# Designing a minibinder against NuoE

The target was bacterial NADH-quinone oxidoreductase subunit NuoE.

Target sequence: MCQNCNLDENQKKLQEVFDKYKDTQGALIPVLHEAQEIYGYLPLSVQEAVADALEIPLSEVYGVVTFYTHFSLYPKGKYKIQICLGTACYVKGANNILEELKKQLGIDVGQSTKDGKFSLDACRCVGACGIAPVMMINDDVYGSLAVSDVADILKKY

Starting binder sequence: GMSLEEVLREFKEVSREYFRELYEKKRDEARFEEVMVPLEFALEPAEEGDRMAIKDLLRIMKVEIKKKKGERKRRLRRVYRELKRIFEELN

Folding the sequences together gives this model.
Amino acid sequence: MCQNCNLDENQKKLQEVFDKYKDTQGALIPVLHEAQEIYGYLPLSVQEAVADALEIPLSEVYGVVTFYTHFSLYPKGKYKIQICLGTACYVKGANNILEELKKQLGIDVGQSTKDGKFSLDACRCVGACGIAPVMMINDDVYGSLAVSDVADILKKY
Amino acid sequence: GMSLEEVLREFKEVSREYFRELYEKKRDEARFEEVMVPLEFALEPAEEGDRMAIKDLLRIMKVEIKKKKGERKRRLRRVYRELKRIFEELN
């Protein structure tokens, strides 16, 4: 086995992106978009590679990745849990639902479980939830949540 | 030691000074404004004590320390040490 001859296929694709945009002004966002297509998300290691290639600070890349909702810092789990923390949901105790989710899954918002089964995100509703508190798991919608419902719902997956 | 608020304020100030120098040399003042707003927004979870955001920021600082020299390196290294202490206290 040639220890120095094998490049990761994703690293090769990423280098091709860097070569494509090498002389392009304003390349950061297009490069990040293509990097995300290759890796599925933008871990700090990929962000560092982008920062090095574009000769800009990693903190600049991190700011852009975090600021624009198109980009994902963390891998999504097989089942993507989204808890609504909009005004109507918050008044009806959505934070208590969120804390129970964190407890049951052992993760914080923006993280995935170690086995890759669940990811946990928070979103804002702009006041459209008549079934608050509400969460989604992929395309499944669960409304009028009580803290006691969380464990039973998670068992379905 | 420094509070979380003081540490993050110092990191923002070091970053602001560096970006200003970088984009003044490039004669691109508009770019300076375009990079600071996303960074300040990105730091809001860390300011609120989000453990994962602070962990990410520690890794970012570690990378940037390696690429800095002189006073900027010393200043960022101090910020890193204070944030790491705070991170370990958060559990």

Every structure and effect on binding described here was predicted by computer rather than measured.

## Around the target's Glu60 and Tyr62

The first candidate had methionine in place of the binder's Phe41, which rested on target Phe67, and glutamine in place of Ile60, which sat among target Leu44, Leu58, Ser59 and Tyr62. The result was a large predicted loss, with no reliable bound structure. Burying a polar amide in that mostly greasy patch may have been costly, although neither mutation was tested alone.

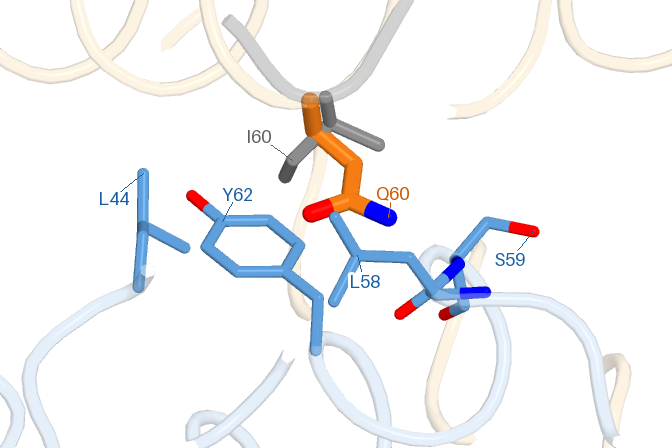
Glutamine (orange) in place of Ile60 (gray), overlaid on the earlier pose, with target Leu44, Leu58, Ser59 and Tyr62 (blue). The close-ups each come from a single predicted structure, whose polar contacts are dashed; a bond that most other predictions lack is treated as absent in the text.

Again from the starting design came methionine in place of Leu22, which touched target Pro57, and glutamine in place of Arg31, which formed a salt bridge with target Glu60. Predicted binding was about the same, so neither was kept. Met22 still met the proline, while Gln31 had no lasting contact, suggesting that the salt bridge was dispensable.

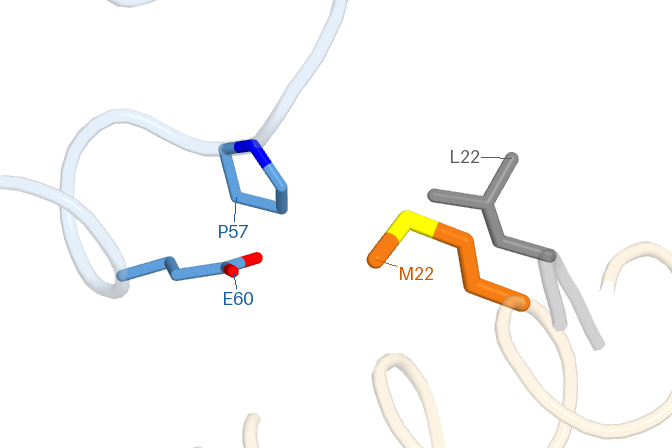
Methionine in place of Leu22, with target Pro57 and Glu60.

The next candidate carried glutamate in place of Pro38, which lay against target Gly63 and Phe67, and valine in place of Ile60, in the patch around target Tyr62. It was predicted to bind better and became the best design so far. Glu38 kept the proline's contacts, and Val60 gave up only target Leu44. Elsewhere, binder Tyr23 settled against target Glu60 and binder Glu44 gained a salt bridge to target Arg124, while binder Glu64 lost a hydrogen bond to target Ser59. Removing a proline may have steadied the second helix, and valine kept its site hydrophobic, but the credit could not be divided.

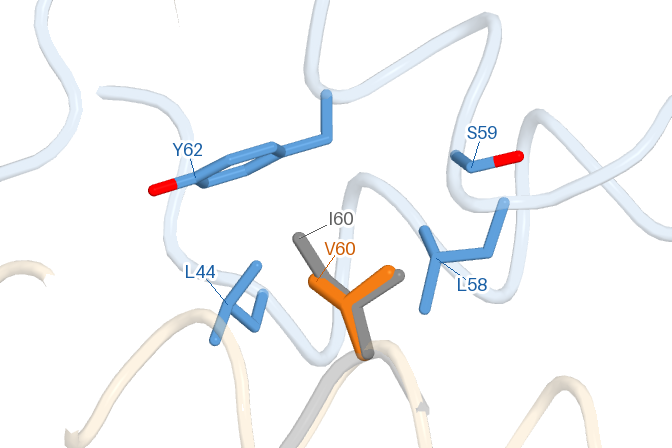
Valine in place of Ile60, with target Leu44, Leu58, Ser59 and Tyr62.

Onto that design went tyrosine in place of Phe19, which covered target Pro57, Ser59 and Glu60, and tyrosine in place of Lys26, which only grazed target Ile56. This candidate was predicted to bind far worse and could not be placed with confidence. Perhaps position 19 had no room for a hydroxyl, though either tyrosine could have been responsible.

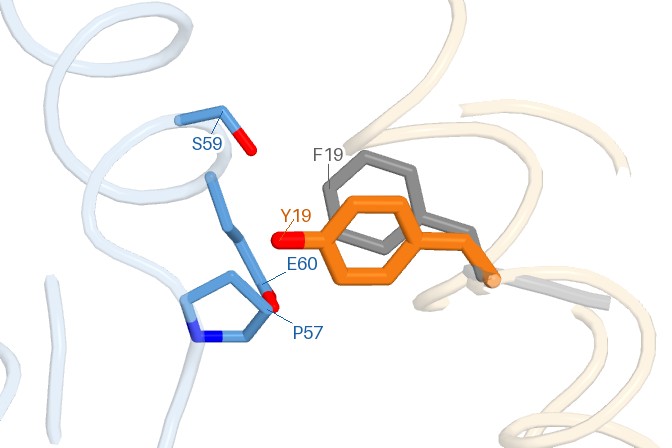
Tyrosine in place of Phe19, overlaid on the earlier pose, with target Pro57, Ser59 and Glu60.

Arginine in place of the same Phe19 came with methionine in place of Asp56, which touched target Leu44 and Tyr62 and hydrogen-bonded to target Tyr74. A large predicted loss followed. Binder Arg19 and Glu64 gained hydrogen bonds to target Ser59, but Arg19 and binder Leu22 no longer reached target Pro57, and the bridge to target Arg124 disappeared. Met56 kept its neighbours without the hydrogen bond. The new polar contacts apparently could not repay those losses.

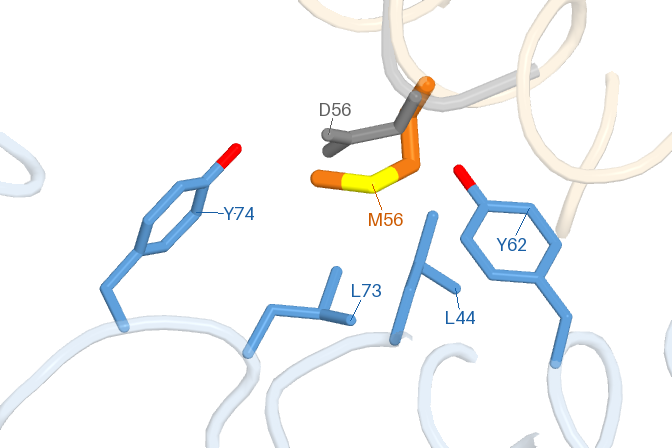
Methionine in place of Asp56, with target Leu44, Tyr62, Leu73 and Tyr74.

## Along the binder's second and third helices

Another candidate had isoleucine in place of Glu38, beside target Gly63 and Phe67, and methionine in place of Glu64, which touched target Pro57 and hydrogen-bonded to the backbone of target Leu58 and Ser59. It was predicted to bind worse. Ile38 additionally reached target Val64, Met64 merely leaned on its former bonding partners, and several other contacts shifted. A carboxylate accepts backbone hydrogen bonds far better than methionine does, which may explain part of the loss.

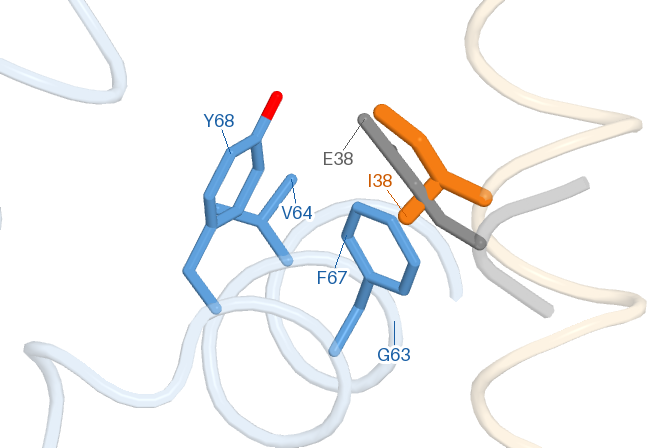
Isoleucine in place of Glu38, with target Gly63, Val64, Phe67 and Tyr68.

Glutamate in place of Arg59, which lay along target Leu44, was paired with glutamine in place of the backbone-binding Glu64. The predicted loss was large, and no dependable complex emerged. Glu59 may have been repelled by nearby target Glu48, and a neutral amide may have held the backbone less well.

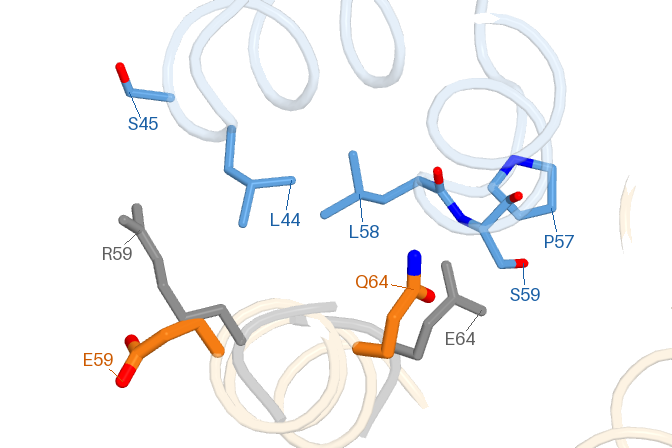
Glutamine in place of Glu64 and glutamate in place of Arg59, overlaid on the earlier pose, with target Leu44, Leu58 and Ser59.

Then came isoleucine in place of Phe41, which by now contacted target Thr66, Phe67 and Arg124, and leucine in place of Val63, which touched target Glu48 and Leu58. The pair was predicted to bind much worse, with its placement uncertain. The longer leucine might have crowded its site, but there were no trustworthy contacts to confirm that.

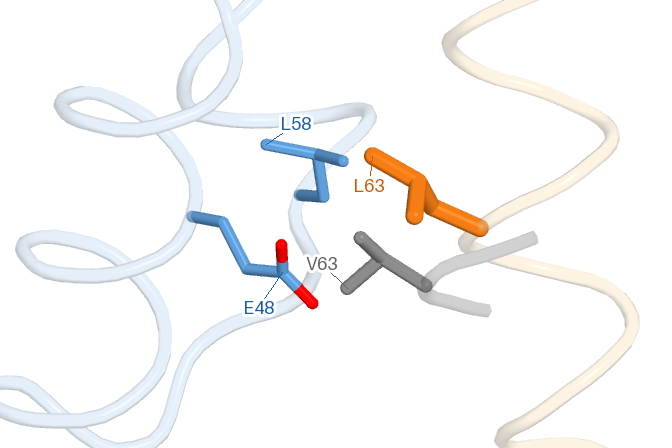
Leucine in place of Val63, with target Glu48 and Leu58.

Leucine in place of Asp56, the hydrogen-bond partner of target Tyr74, accompanied histidine in place of Lys67, which formed a salt bridge with target Asp52. This brought a large predicted loss. The binder sat differently, with Leu56 against target His70 and Met136, and His67 against target Ile131. The original polar pairings probably helped to position the third helix.

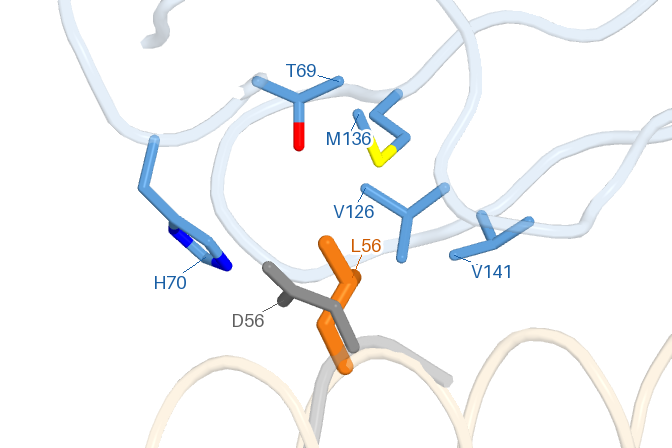
Leucine in place of Asp56, with the old binder overlaid on the new pose, near target His70, Val126 and Met136.

## Around the target's Phe67 and Tyr74

The following candidate used tryptophan in place of Val37, which touched target Phe67, and aspartate in place of Glu44, the salt-bridge partner of target Arg124. Predicted binding hardly moved, and the best design so far stayed as it was. Both new residues preserved those interactions, and the large indole found no additional partner, so its bulk seemed to add little.

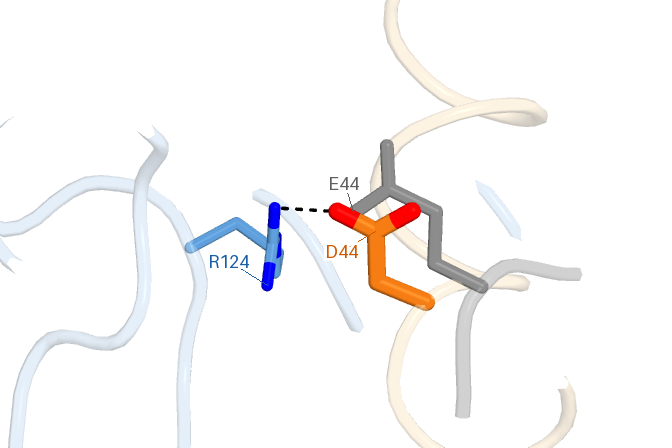
Aspartate in place of Glu44, with target Arg124.

Valine in place of Tyr18, which rested on target Pro57, was combined with methionine in place of Glu38, over target Gly63 and Phe67. There was no clear predicted change, and neither was retained. Val18 still touched the proline, suggesting that a ring was unnecessary there, while Met38 added target Val64 without evident benefit.

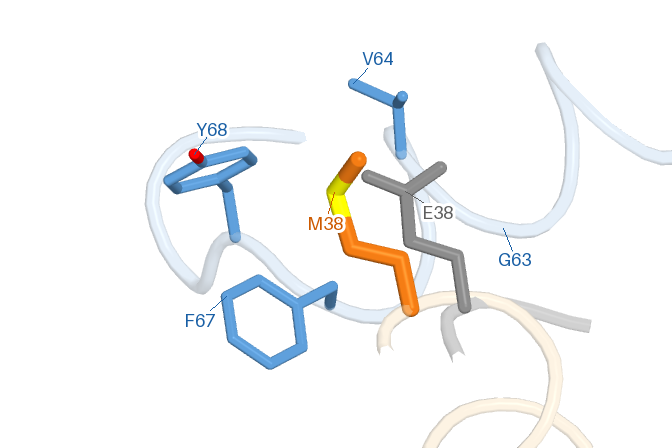
Methionine in place of Glu38, with target Gly63, Val64, Phe67 and Tyr68.

Next were tryptophan in place of Phe41, beside target Thr66, Phe67 and Arg124, and methionine in place of Asp56, bonded to target Tyr74. The candidate was predicted to bind far worse and had no convincing bound arrangement. Losing the aspartate was again a plausible cause, though the tryptophan might also have been too bulky.

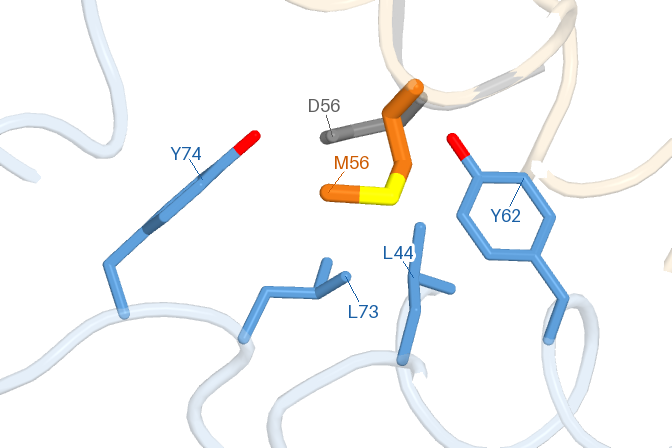
Methionine in place of Asp56, overlaid on the earlier pose, with target Leu44, Tyr62 and Tyr74.

Isoleucine in place of Glu38, next to target Gly63 and Phe67, returned alongside histidine in place of Leu57, which had no consistent target contact. The outcome was a predicted loss. Ile38 again reached target Val64, and binder His57 and Asp56 made new contacts with target Tyr62, but binder Phe19 left target Ser59 and binder Ala42 left target Thr66. Beta-branched isoleucine may suit this helix less than glutamate or methionine, or histidine may have disturbed the binder's own packing.

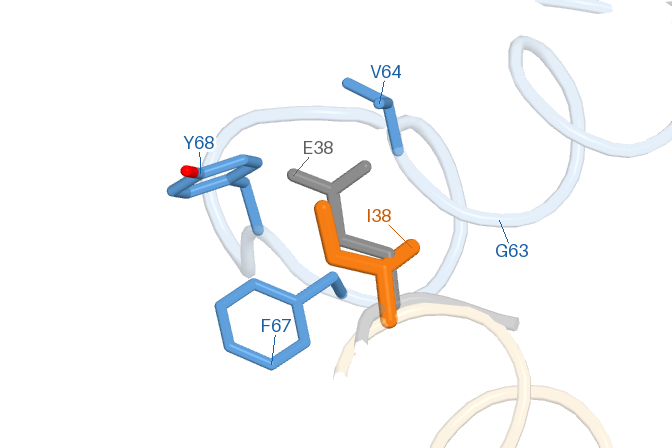
Isoleucine in place of Glu38, near target Gly63, Val64, Phe67 and Tyr68.

Glutamate in place of Met52, which touched target Tyr74 and Gln111, was tried with asparagine in place of Asp56, which bonded to that same tyrosine. A large predicted loss resulted, leaving the complex poorly defined. Either even a close mimic of aspartate fell short, or a charge at position 52 suited the aromatic surface badly, or both.

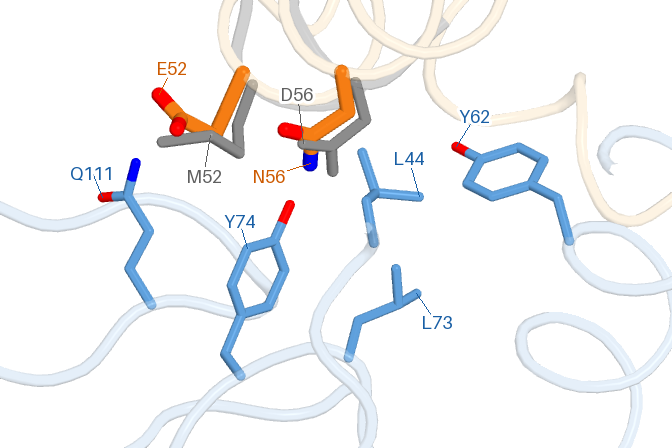
Asparagine in place of Asp56 and glutamate in place of Met52, overlaid on the earlier pose, with target Tyr62, Tyr74 and Gln111.

Another pairing put alanine in place of Val35, which touched target Glu60, and valine in place of Phe41, against target Thr66, Phe67 and Arg124. It was predicted to bind about as well and was not carried forward. Ala35 kept its contact and Val41 held only target Phe67, while binder Ala42 and Asp56 drew away from target Tyr62. The ring at position 41 thus looked dispensable, casting suspicion on its companion mutations in earlier candidates.

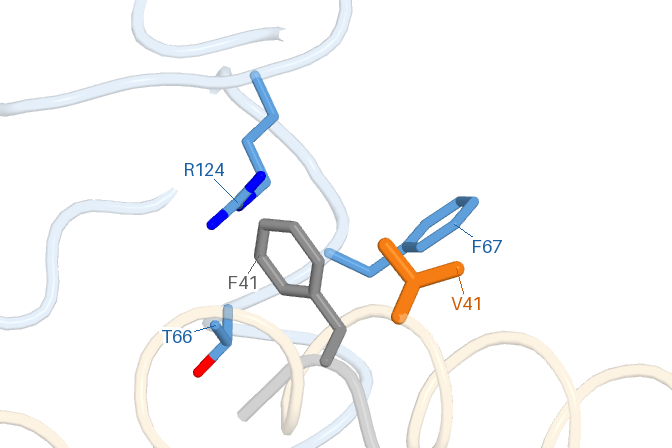
Valine in place of Phe41, with target Thr66, Phe67 and Arg124.

Glutamine in place of Ala42, which nestled against target Tyr62 and Thr66, came with glutamate in place of Asp56, among target Leu44, Tyr62 and Tyr74. The predicted loss was large, with no credible placement on the target. Both side chains grew while the charge stayed the same, so a poor steric fit seemed likely.

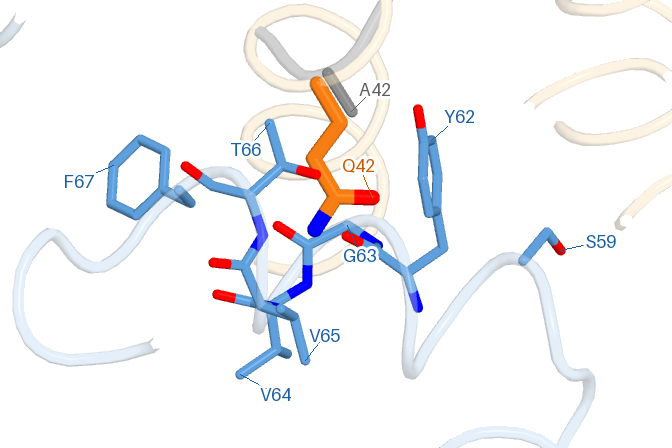
Glutamine in place of Ala42, overlaid on the earlier pose, with target Tyr62, Gly63 and Thr66.

## Beside the target's Leu44

Aspartate in place of Glu44, which paired with target Arg124, was then joined by glutamine in place of Arg59, which lay on target Leu44. Predicted binding was essentially unchanged, and the best design so far stood. Gln59 still touched the leucine, but Asp44 made no stable contact this time, implying that its salt bridge mattered little.

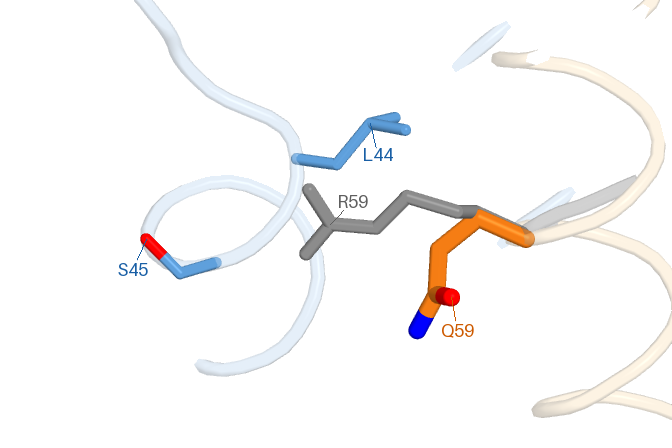
Glutamine in place of Arg59, with target Leu44 and Ser45.

A further candidate had histidine in place of Tyr18, on target Pro57, and tyrosine in place of Arg59, on target Leu44. It gave a predicted gain, and both mutations were kept. His18 stayed on the proline. Tyr59 covered target Leu44 and Leu58 and hydrogen-bonded to target Glu48, while binder Glu64 regained its hydrogen bond to target Ser59. A ring tipped with a hydroxyl plausibly suited leucines bordered by an acid, although histidine's share could not be separated.

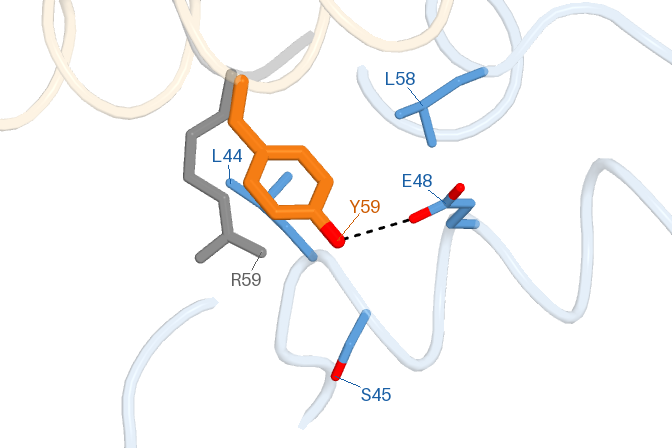
Tyrosine in place of Arg59, with target Leu44, Ser45, Glu48 and Leu58.

## The whole interface

The best design overall, predicted to bind better than the start, had histidine in place of Tyr18, glutamate in place of Pro38, tyrosine in place of Arg59 and valine in place of Ile60.

Final binder sequence: GMSLEEVLREFKEVSREHFRELYEKKRDEARFEEVMVELEFALEPAEEGDRMAIKDLLYVMKVEIKKKKGERKRRLRRVYRELKRIFEELN

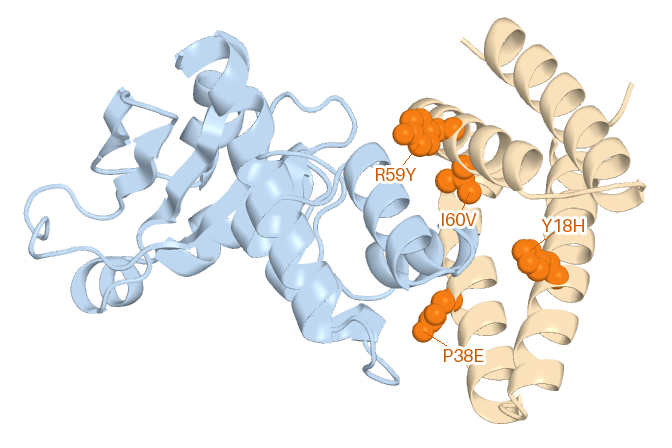
The final complex, with the target pale blue, the binder pale orange and side chains that differ from the start as orange spheres.

Because mutations came in pairs, the lessons for single positions remained inferences. The predictions favored a third helix that covered target Leu44, Leu58 and Tyr62 with a tyrosine at binder position 59 and compact hydrophobic residues at 60 and 63. They also favored keeping its polar anchors: Asp56 for target Tyr74, Glu64 for the backbone of target Leu58 and Ser59, and possibly Lys67 for target Asp52. On the other helices, they favored Phe19 over target Pro57, a small Ala42, and helix-friendly glutamate or methionine at 38.

Binder positions 18, 22, 31, 35, 37 and 44 tolerated the changes tried, and 41 accepted valine. The predictions argued against replacing Asp56, Glu64 or Phe19, and more tentatively against isoleucine at 38, an acid at 52 or 59, a polar residue at 60, or extra bulk at 42 or 63.